User: The target is a response regulator receiver domain-containing protein from Desulfocapsaceae.

Target: MKKLLYIEDNEAIRDLVRLILARRNDIEMFEAETGSEGIHLAFTIAPDIILVDITLPDMTGNEVLKQLREQVKTATIPAIAISGNGIDDTRHSSPGFDAYLEKPVNITSIYTTIDSLLS

Starting nanobody, numbered sequentially: QVQLVESGGGLVQPGGSLRLSCAASGIDFENALPGWYRQAPGKQRELVARSLSEDFIDYADSVKGRFTISRDNDKSTVYLQMNSLKPEDTAVYYCNIIFFDASRQRYESSWGQGTQVTVSS

Here is the predicted structure of the unmutated complex.
């Protein structure tokens, strides 16, 4: 069982991603609604992979990544950026993520990206 | 402004069929994720069916093989074909659509008003 943390303030897409991932028996999903809550949960549950929305109410996803990378316990966790902007634009403005996904999300892209980053 | 208008409910005998419709306006329906929920008296609202993509449809176990969700993008309408209806299917059925609002850069969830389905002899 792999642990996935999704950091996203928008309830509708959290519900969607929950439905998408519920079809996977190998993934347990955890949710956070703010960057600071997400950083705290990453510390306490030590997820195997983190999905980070770039736009959060308290900080950017780039700041979330920066803080995760500064702590030994969370520094190596694979992180996926999710944004309404194009992938190239997001990669430029928010570098350092292990992968990038664009909204509206695609089930196949979510699955293949997660599988690629998990061993 | 997003509006969802459900229709097609009614009274039907066990074993009968109904087709529910939900007409949507004010959204990019082609890229939306329509679904149907139901709520029986004294129970929590439950998922009946949701189209996650053309190849990914999530049906509740209790309706698999009897209910079919479908859509007509030209009419911005989602349907629920309900066959072999049972008394246990009696509930208010709600259309729910999840969509990405590009102008706000947010996903939104919108609900219809509900339509009553009653299955009794």
């Amino acid at each position: 069982m792999k642990k996935l943390l999704y950091i996203e303030d928008n309830e509708a897409i959290r519900d969607l991603v929950r439905l998408i991932l519920a079809r996977r028996n190998d993934i347990e999903m955890f949710e956070a609604e703010t960057g600071s809550e997400g950083i705290h949960l990453a510390f306490t549950i030590a997820p195997d992979i983190i999905l980070v929305d770039i736009t959060l109410p308290d900080m950017t996803g780039n700041e979330v990544l920066k803080q995760l990378r500064e702590q030994v316990k969370t520094a190596t966790i694979p992180a996926i950026a999710i944004s309404g902007n194009g992938i190239d634009d997001t990669r430029h403005s928010s570098p350092g993520f292990d992968a990038y996904l664009e909204k509206p999300v695609n089930i196949t892209s979510i699955y293949t990206t997660i599988d690629s980053l998990l061993s | 402004q997003v509006q969802l208008v459900e229709s097609g409910g009614g009274l039907v005998q066990p074993g009968g069929s109904l087709r529910l419709s939900c007409a949507a306006s004010g959204i990019d329906f082609e890229n939306a994720l329509p679904g149907w929920y139901r709520q029986a008296p004294g129970k929590q609202r439950e998922l009946v069916a949701r189209s996650l993509s053309e190849d990914f449809i999530d049906y509740a176990d209790s309706v698999k093989g009897r209910f079919t969700i479908s859509r007509d993008n030209d009419k911005s309408t989602v349907y629920l074909q309900m066959n072999s209806l049972k008394p246990e299917d009696t509930a208010v059925y709600y259309c729910n659509i999840i969509f990405f609002d590009a102008s706000r850069q947010r996903y939104e969830s919108s609900w219809g008003q509900g339509t009553q389905v009653t299955v009794s002899s």

Model: Every structure and outcome here is a model's prediction of the interface, not a laboratory measurement.

User: The binder's L52, in CDR2, rests against target L19. What does L52->I do?

Model: Predicted binding is reduced, so the parent stays. No reliable pose emerges, though isoleucine's branching near the backbone may fit less well here.

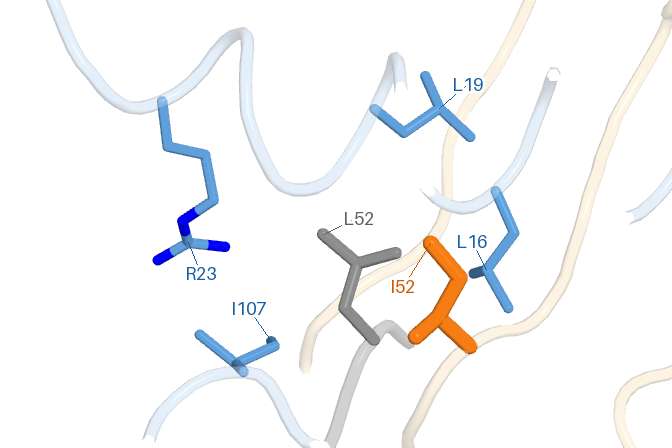
L52->I near target L16, L19, R23 and I107, with the old side chain gray, the new one orange and target residues blue. In every panel, a dashed line is a polar contact in that particular model; the text follows the consensus of the predictions, so the two can differ.

User: D58, also in CDR2, grazes target L19. What about D58->Q?

Model: The modelled interaction gets much weaker, and the mutation is dropped. The pose is uncertain, and the faint original contact doesn't explain such a loss.

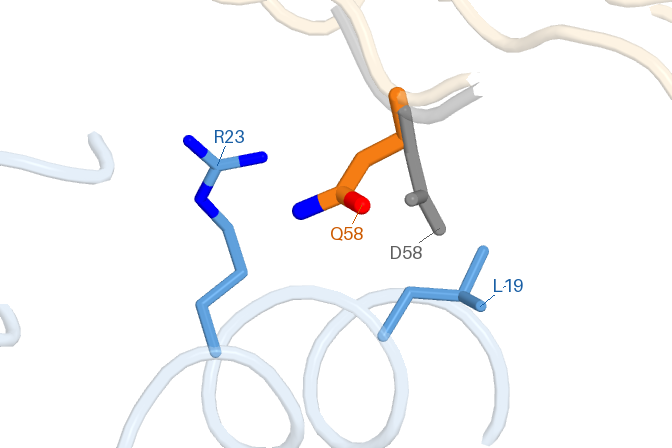
D58->Q laid onto the parent's pose, with target L19 and R23.

User: And D58->N, at that same spot beside L19?

Model: This is a poorer predicted binder, again without a dependable pose, so D58 stays. Both amides remove a negative charge, which may matter with target R23 nearby.

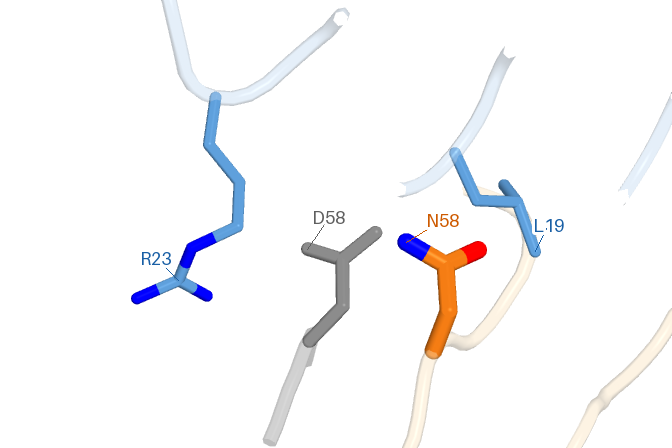
D58->N with target L19 and R23.

User: In CDR3, R106 forms a salt bridge with target D9 and lies against N10. What happens with R106->E?

Model: Predicted binding is improved, making this the parent. E106 only brushes N10, while binder Q105 gains a hydrogen bond to the backbone of target G84. The loop may settle more favorably despite losing the bridge.

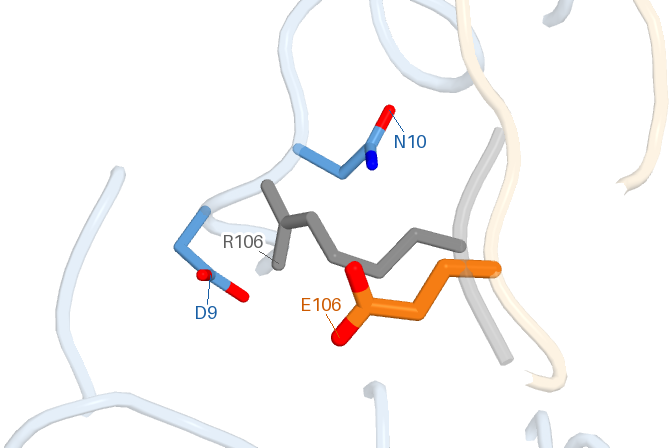
R106->E with target D9 and N10.

User: CDR3's Y107 contacts target I13, L16, K103 and P104, and hydrogen-bonds to N10 and V105. How does Y107->W fare?

Model: Predicted affinity is about the same, and tyrosine is retained. The pose shifts, with W107 lying against K103 and P104 and bonding to K103's backbone. Binder F100 loses those residues, but binder L33 reaches P104 and binder Y37 bonds to target D15, so gains may offset losses.

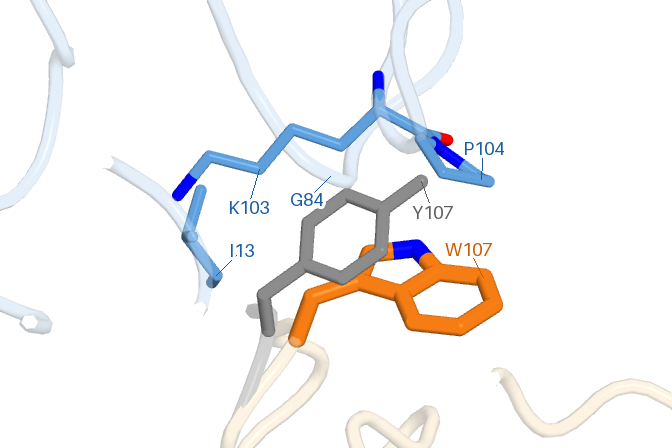
Y107->W with target I13, G84, K103 and P104, the old binder laid onto the new pose.

User: I98 in CDR3 lightly touches target A12 and L16. What about I98->R?

Model: It is predicted to be damaging and is discarded. R98 makes a salt bridge with target D15, and binder D58 makes one with target R23, but binder Q105 loses target G84. The bridges may not repay disturbing the loop and crowding a charge against nonpolar residues.

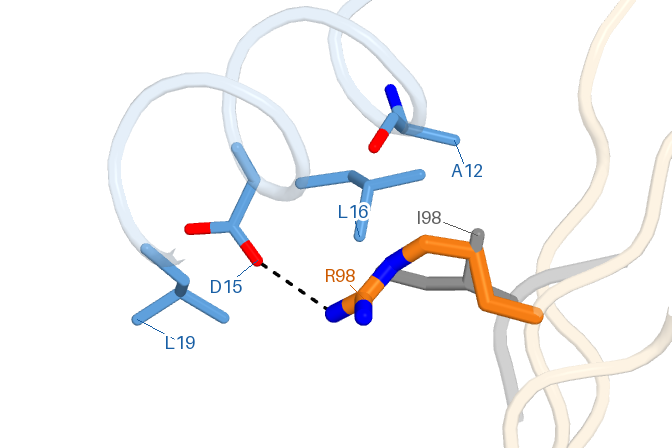
I98->R with target A12, D15, L16 and L19.

User: CDR3's F100 sits against target K103 and P104. What does F100->Y do?

Model: The modelled interaction gets stronger, and Y100 is carried forward. The ring keeps the same partners, so the contacts don't explain the gain.

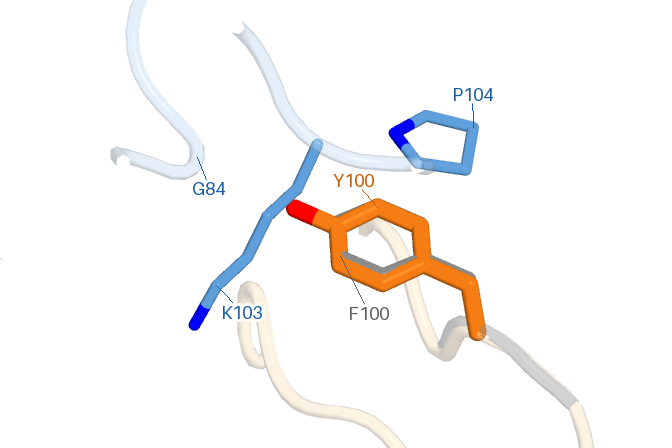
F100->Y with target G84, K103 and P104.

User: With Y100 now on K103 and P104, what about Y100->M?

Model: Predicted affinity is far lower, so Y100 stays. M100 merely skims target G84, the pose moves, and binder L33 loses target L16. A flat ring probably suits the proline and lysine's hydrocarbon stem better than a flexible chain does.

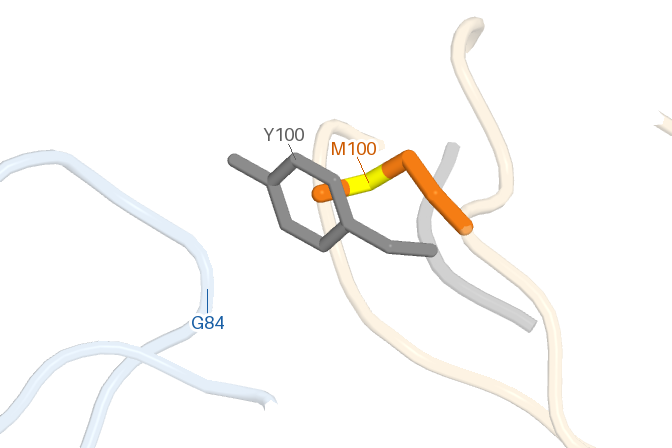
Y100->M with target G84, the old binder laid onto the new pose.

User: D101 in CDR3 has no consistent contact with the target. And D101->N?

Model: Predicted binding is essentially unchanged, as is the parent. N101 also stays clear of the target, so this charge seems to matter little.

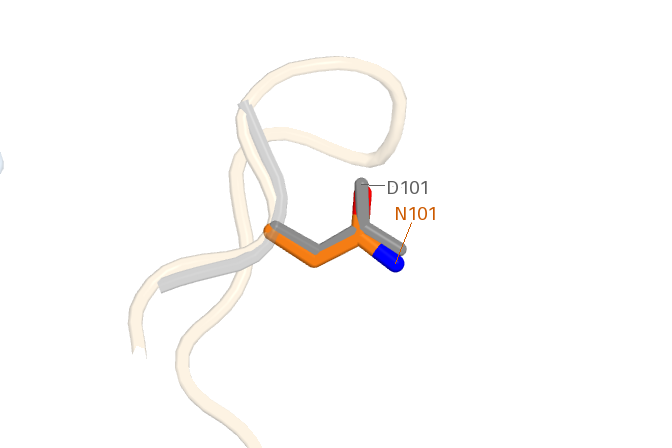
D101->N, with no target residue close enough to draw.

User: CDR3's Q105 lies against target G84 and hydrogen-bonds to N85. What comes of Q105->R?

Model: It is a better predicted binder and becomes the parent. R105 keeps both interactions, binder L47 meets target L19, and binder E106 comes near the similarly charged target D53. Arginine may help balance the acidic surroundings, though no new salt bridge supports that.

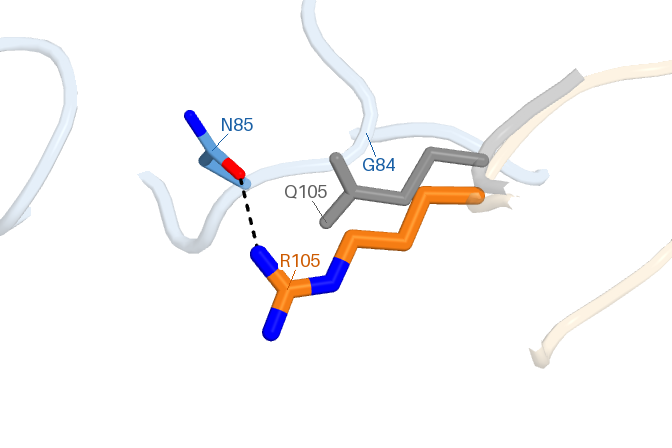
Q105->R with target G84 and N85.

User: Y100 still rests on target K103 and P104. What does Y100->F do in this parent?

Model: The swap is predicted to be tolerated, with no clear gain, so tyrosine remains. F100 has the same partners. The ring appears to be the main requirement, and the hydroxyl's earlier benefit may depend on context.

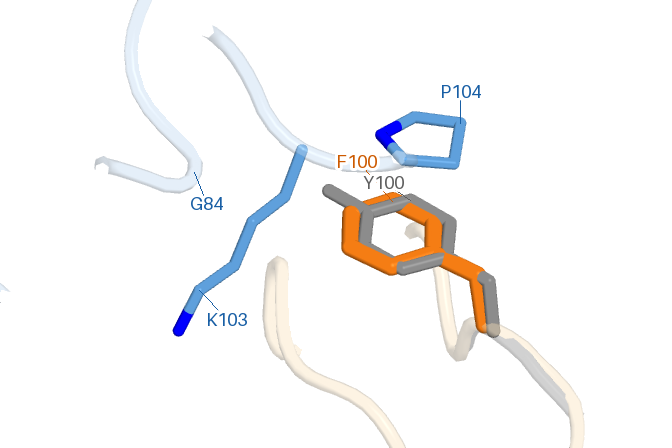
Y100->F with target G84, K103 and P104.

User: E106 now touches target N10 and forms a salt bridge with K103, close to the acidic E8 and D53. What about E106->R?

Model: Predicted binding is sharply reduced, and E106 is kept. The pose shifts, R106 lands on target T55, and binder Y100 loses target K103 and P104. Glutamate wins in both comparisons, plausibly because it can pair with K103, which would repel arginine.

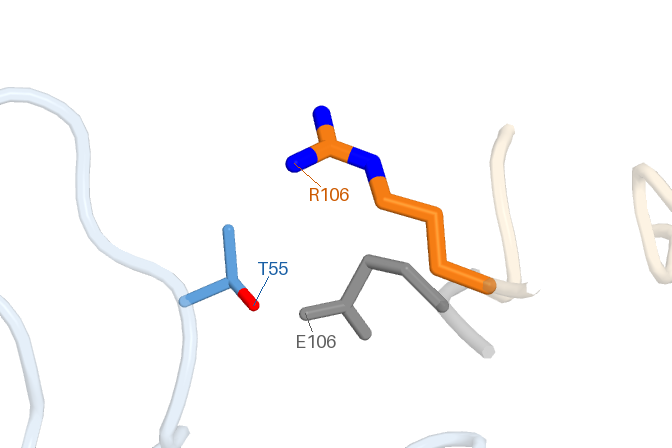
E106->R with target T55, the old binder laid onto the new pose.

User: I57 in CDR2 just reaches target R23. How does I57->S fare?

Model: Predicted affinity is lower, so isoleucine stays. S57 touches R23 just as lightly, leaving the loss unexplained by contacts. The larger side chain may support the loop.

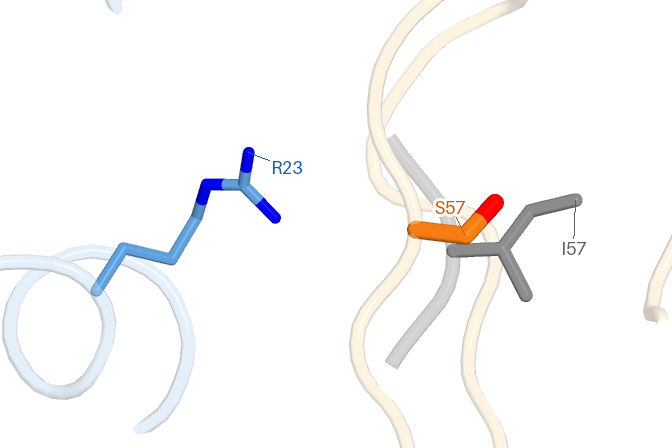
I57->S with target R23.

User: The binder's S53, in CDR2, makes no lasting target contact. What about S53->N?

Model: It is predicted to be advantageous and joins the parent. N53 only grazes target I107, but binder L52 now meets I107, binder D55 bonds through its backbone to target R23, and binder F56 reaches target L19. Binder L47 and R50 leave L19. The benefit probably comes from reseating CDR2.

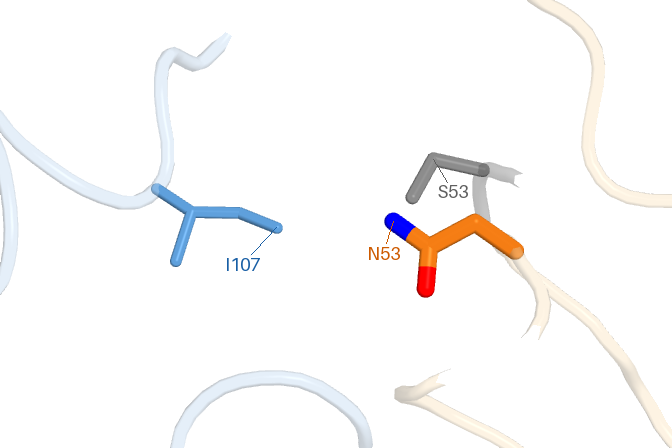
S53->N with target I107.

User: CDR2's S51 faintly contacts target L19. What happens with S51->R?

Model: The modelled interaction gets weaker, so serine remains. R51 finds no stable partner, and although binder R50 regains L19, binder F56 loses target L19 and I20. The bulky side chain may unsettle the loop.

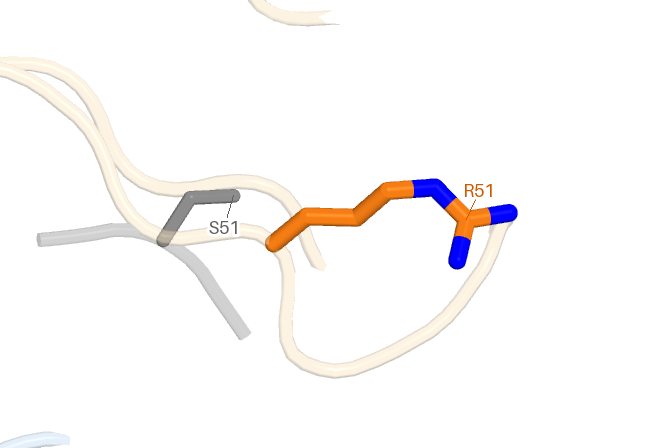
S51->R, with no target residue close enough to draw.

User: D58 still brushes target L19. What about D58->E?

Model: Predicted affinity is about level, and D58 is retained. E58 touches L19 just as lightly. Since both amides were predicted to be damaging, charge seems more important than length, although they were tried in an earlier parent.

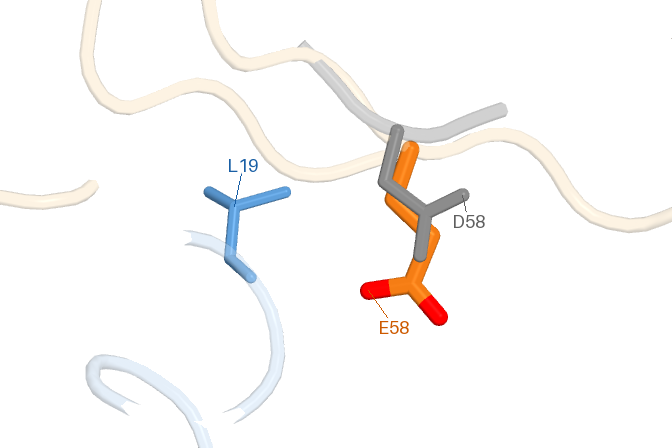
D58->E with target L19.

User: P34 in CDR1 has no regular contact with the target. What does P34->A do?

Model: Predicted binding is improved, and this becomes the parent. A34 makes no steady contact either, but binder L33 and D58 now press against target L19, while binder F56 leaves it and binder R50 approaches the positive target R18. Removing proline's backbone constraint may let L33 settle better.

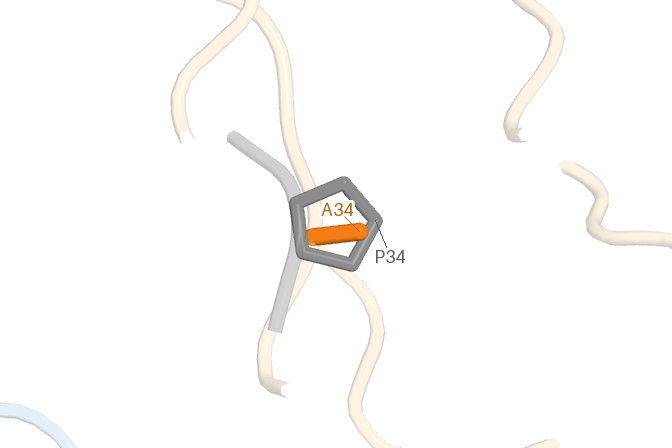
P34->A, with no target residue close enough to draw.

User: Which design is best overall?

Model: The one combining P34->A, S53->N, F100->Y, Q105->R and R106->E. It is a far better predicted binder than the start, with a confidently modelled interface.

Final nanobody: QVQLVESGGGLVQPGGSLRLSCAASGIDFENALAGWYRQAPGKQRELVARSLNEDFIDYADSVKGRFTISRDNDKSTVYLQMNSLKPEDTAVYYCNIIFYDASRREYESSWGQGTQVTVSS

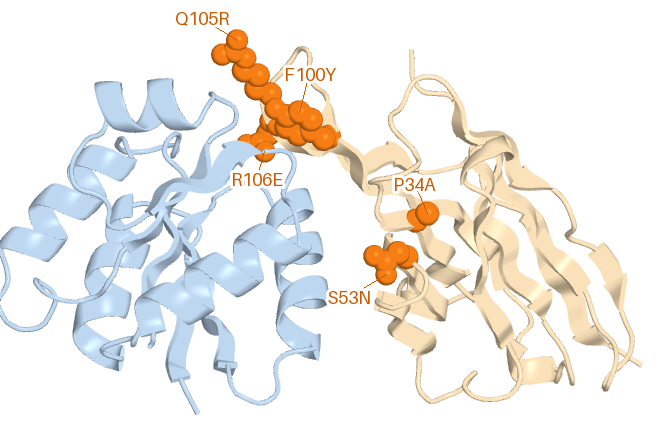
The final complex, with the target pale blue, the binder pale orange and side chains differing from the start as orange spheres.

User: What does this target want from a binder?

Model: The predictions favor nonpolar cover for the target's helical patch of L16, L19, I20, I107 and Y111, supplied by binder L33, L52 and F56. Binder I98 lies against target A12 and D15.

Target K103 and P104 favor an aromatic ring at binder position 100. Binder Y107 also covers them, reaching target I13 and L16 and hydrogen-bonding to N10 and V105. Tryptophan there is tolerated in a shifted pose.

Among charged residues, the predictions favor binder E106 beside target K103, binder R105 beside target G84 and N85, and an acid at binder 58. Binder A34 and N53 seem to help indirectly, by positioning their neighbors.

They disfavor arginine at binder 51, 98 or 106, methionine at 100, isoleucine at 52, serine at 57 and amides at 58. A new salt bridge alone doesn't ensure higher predicted affinity here.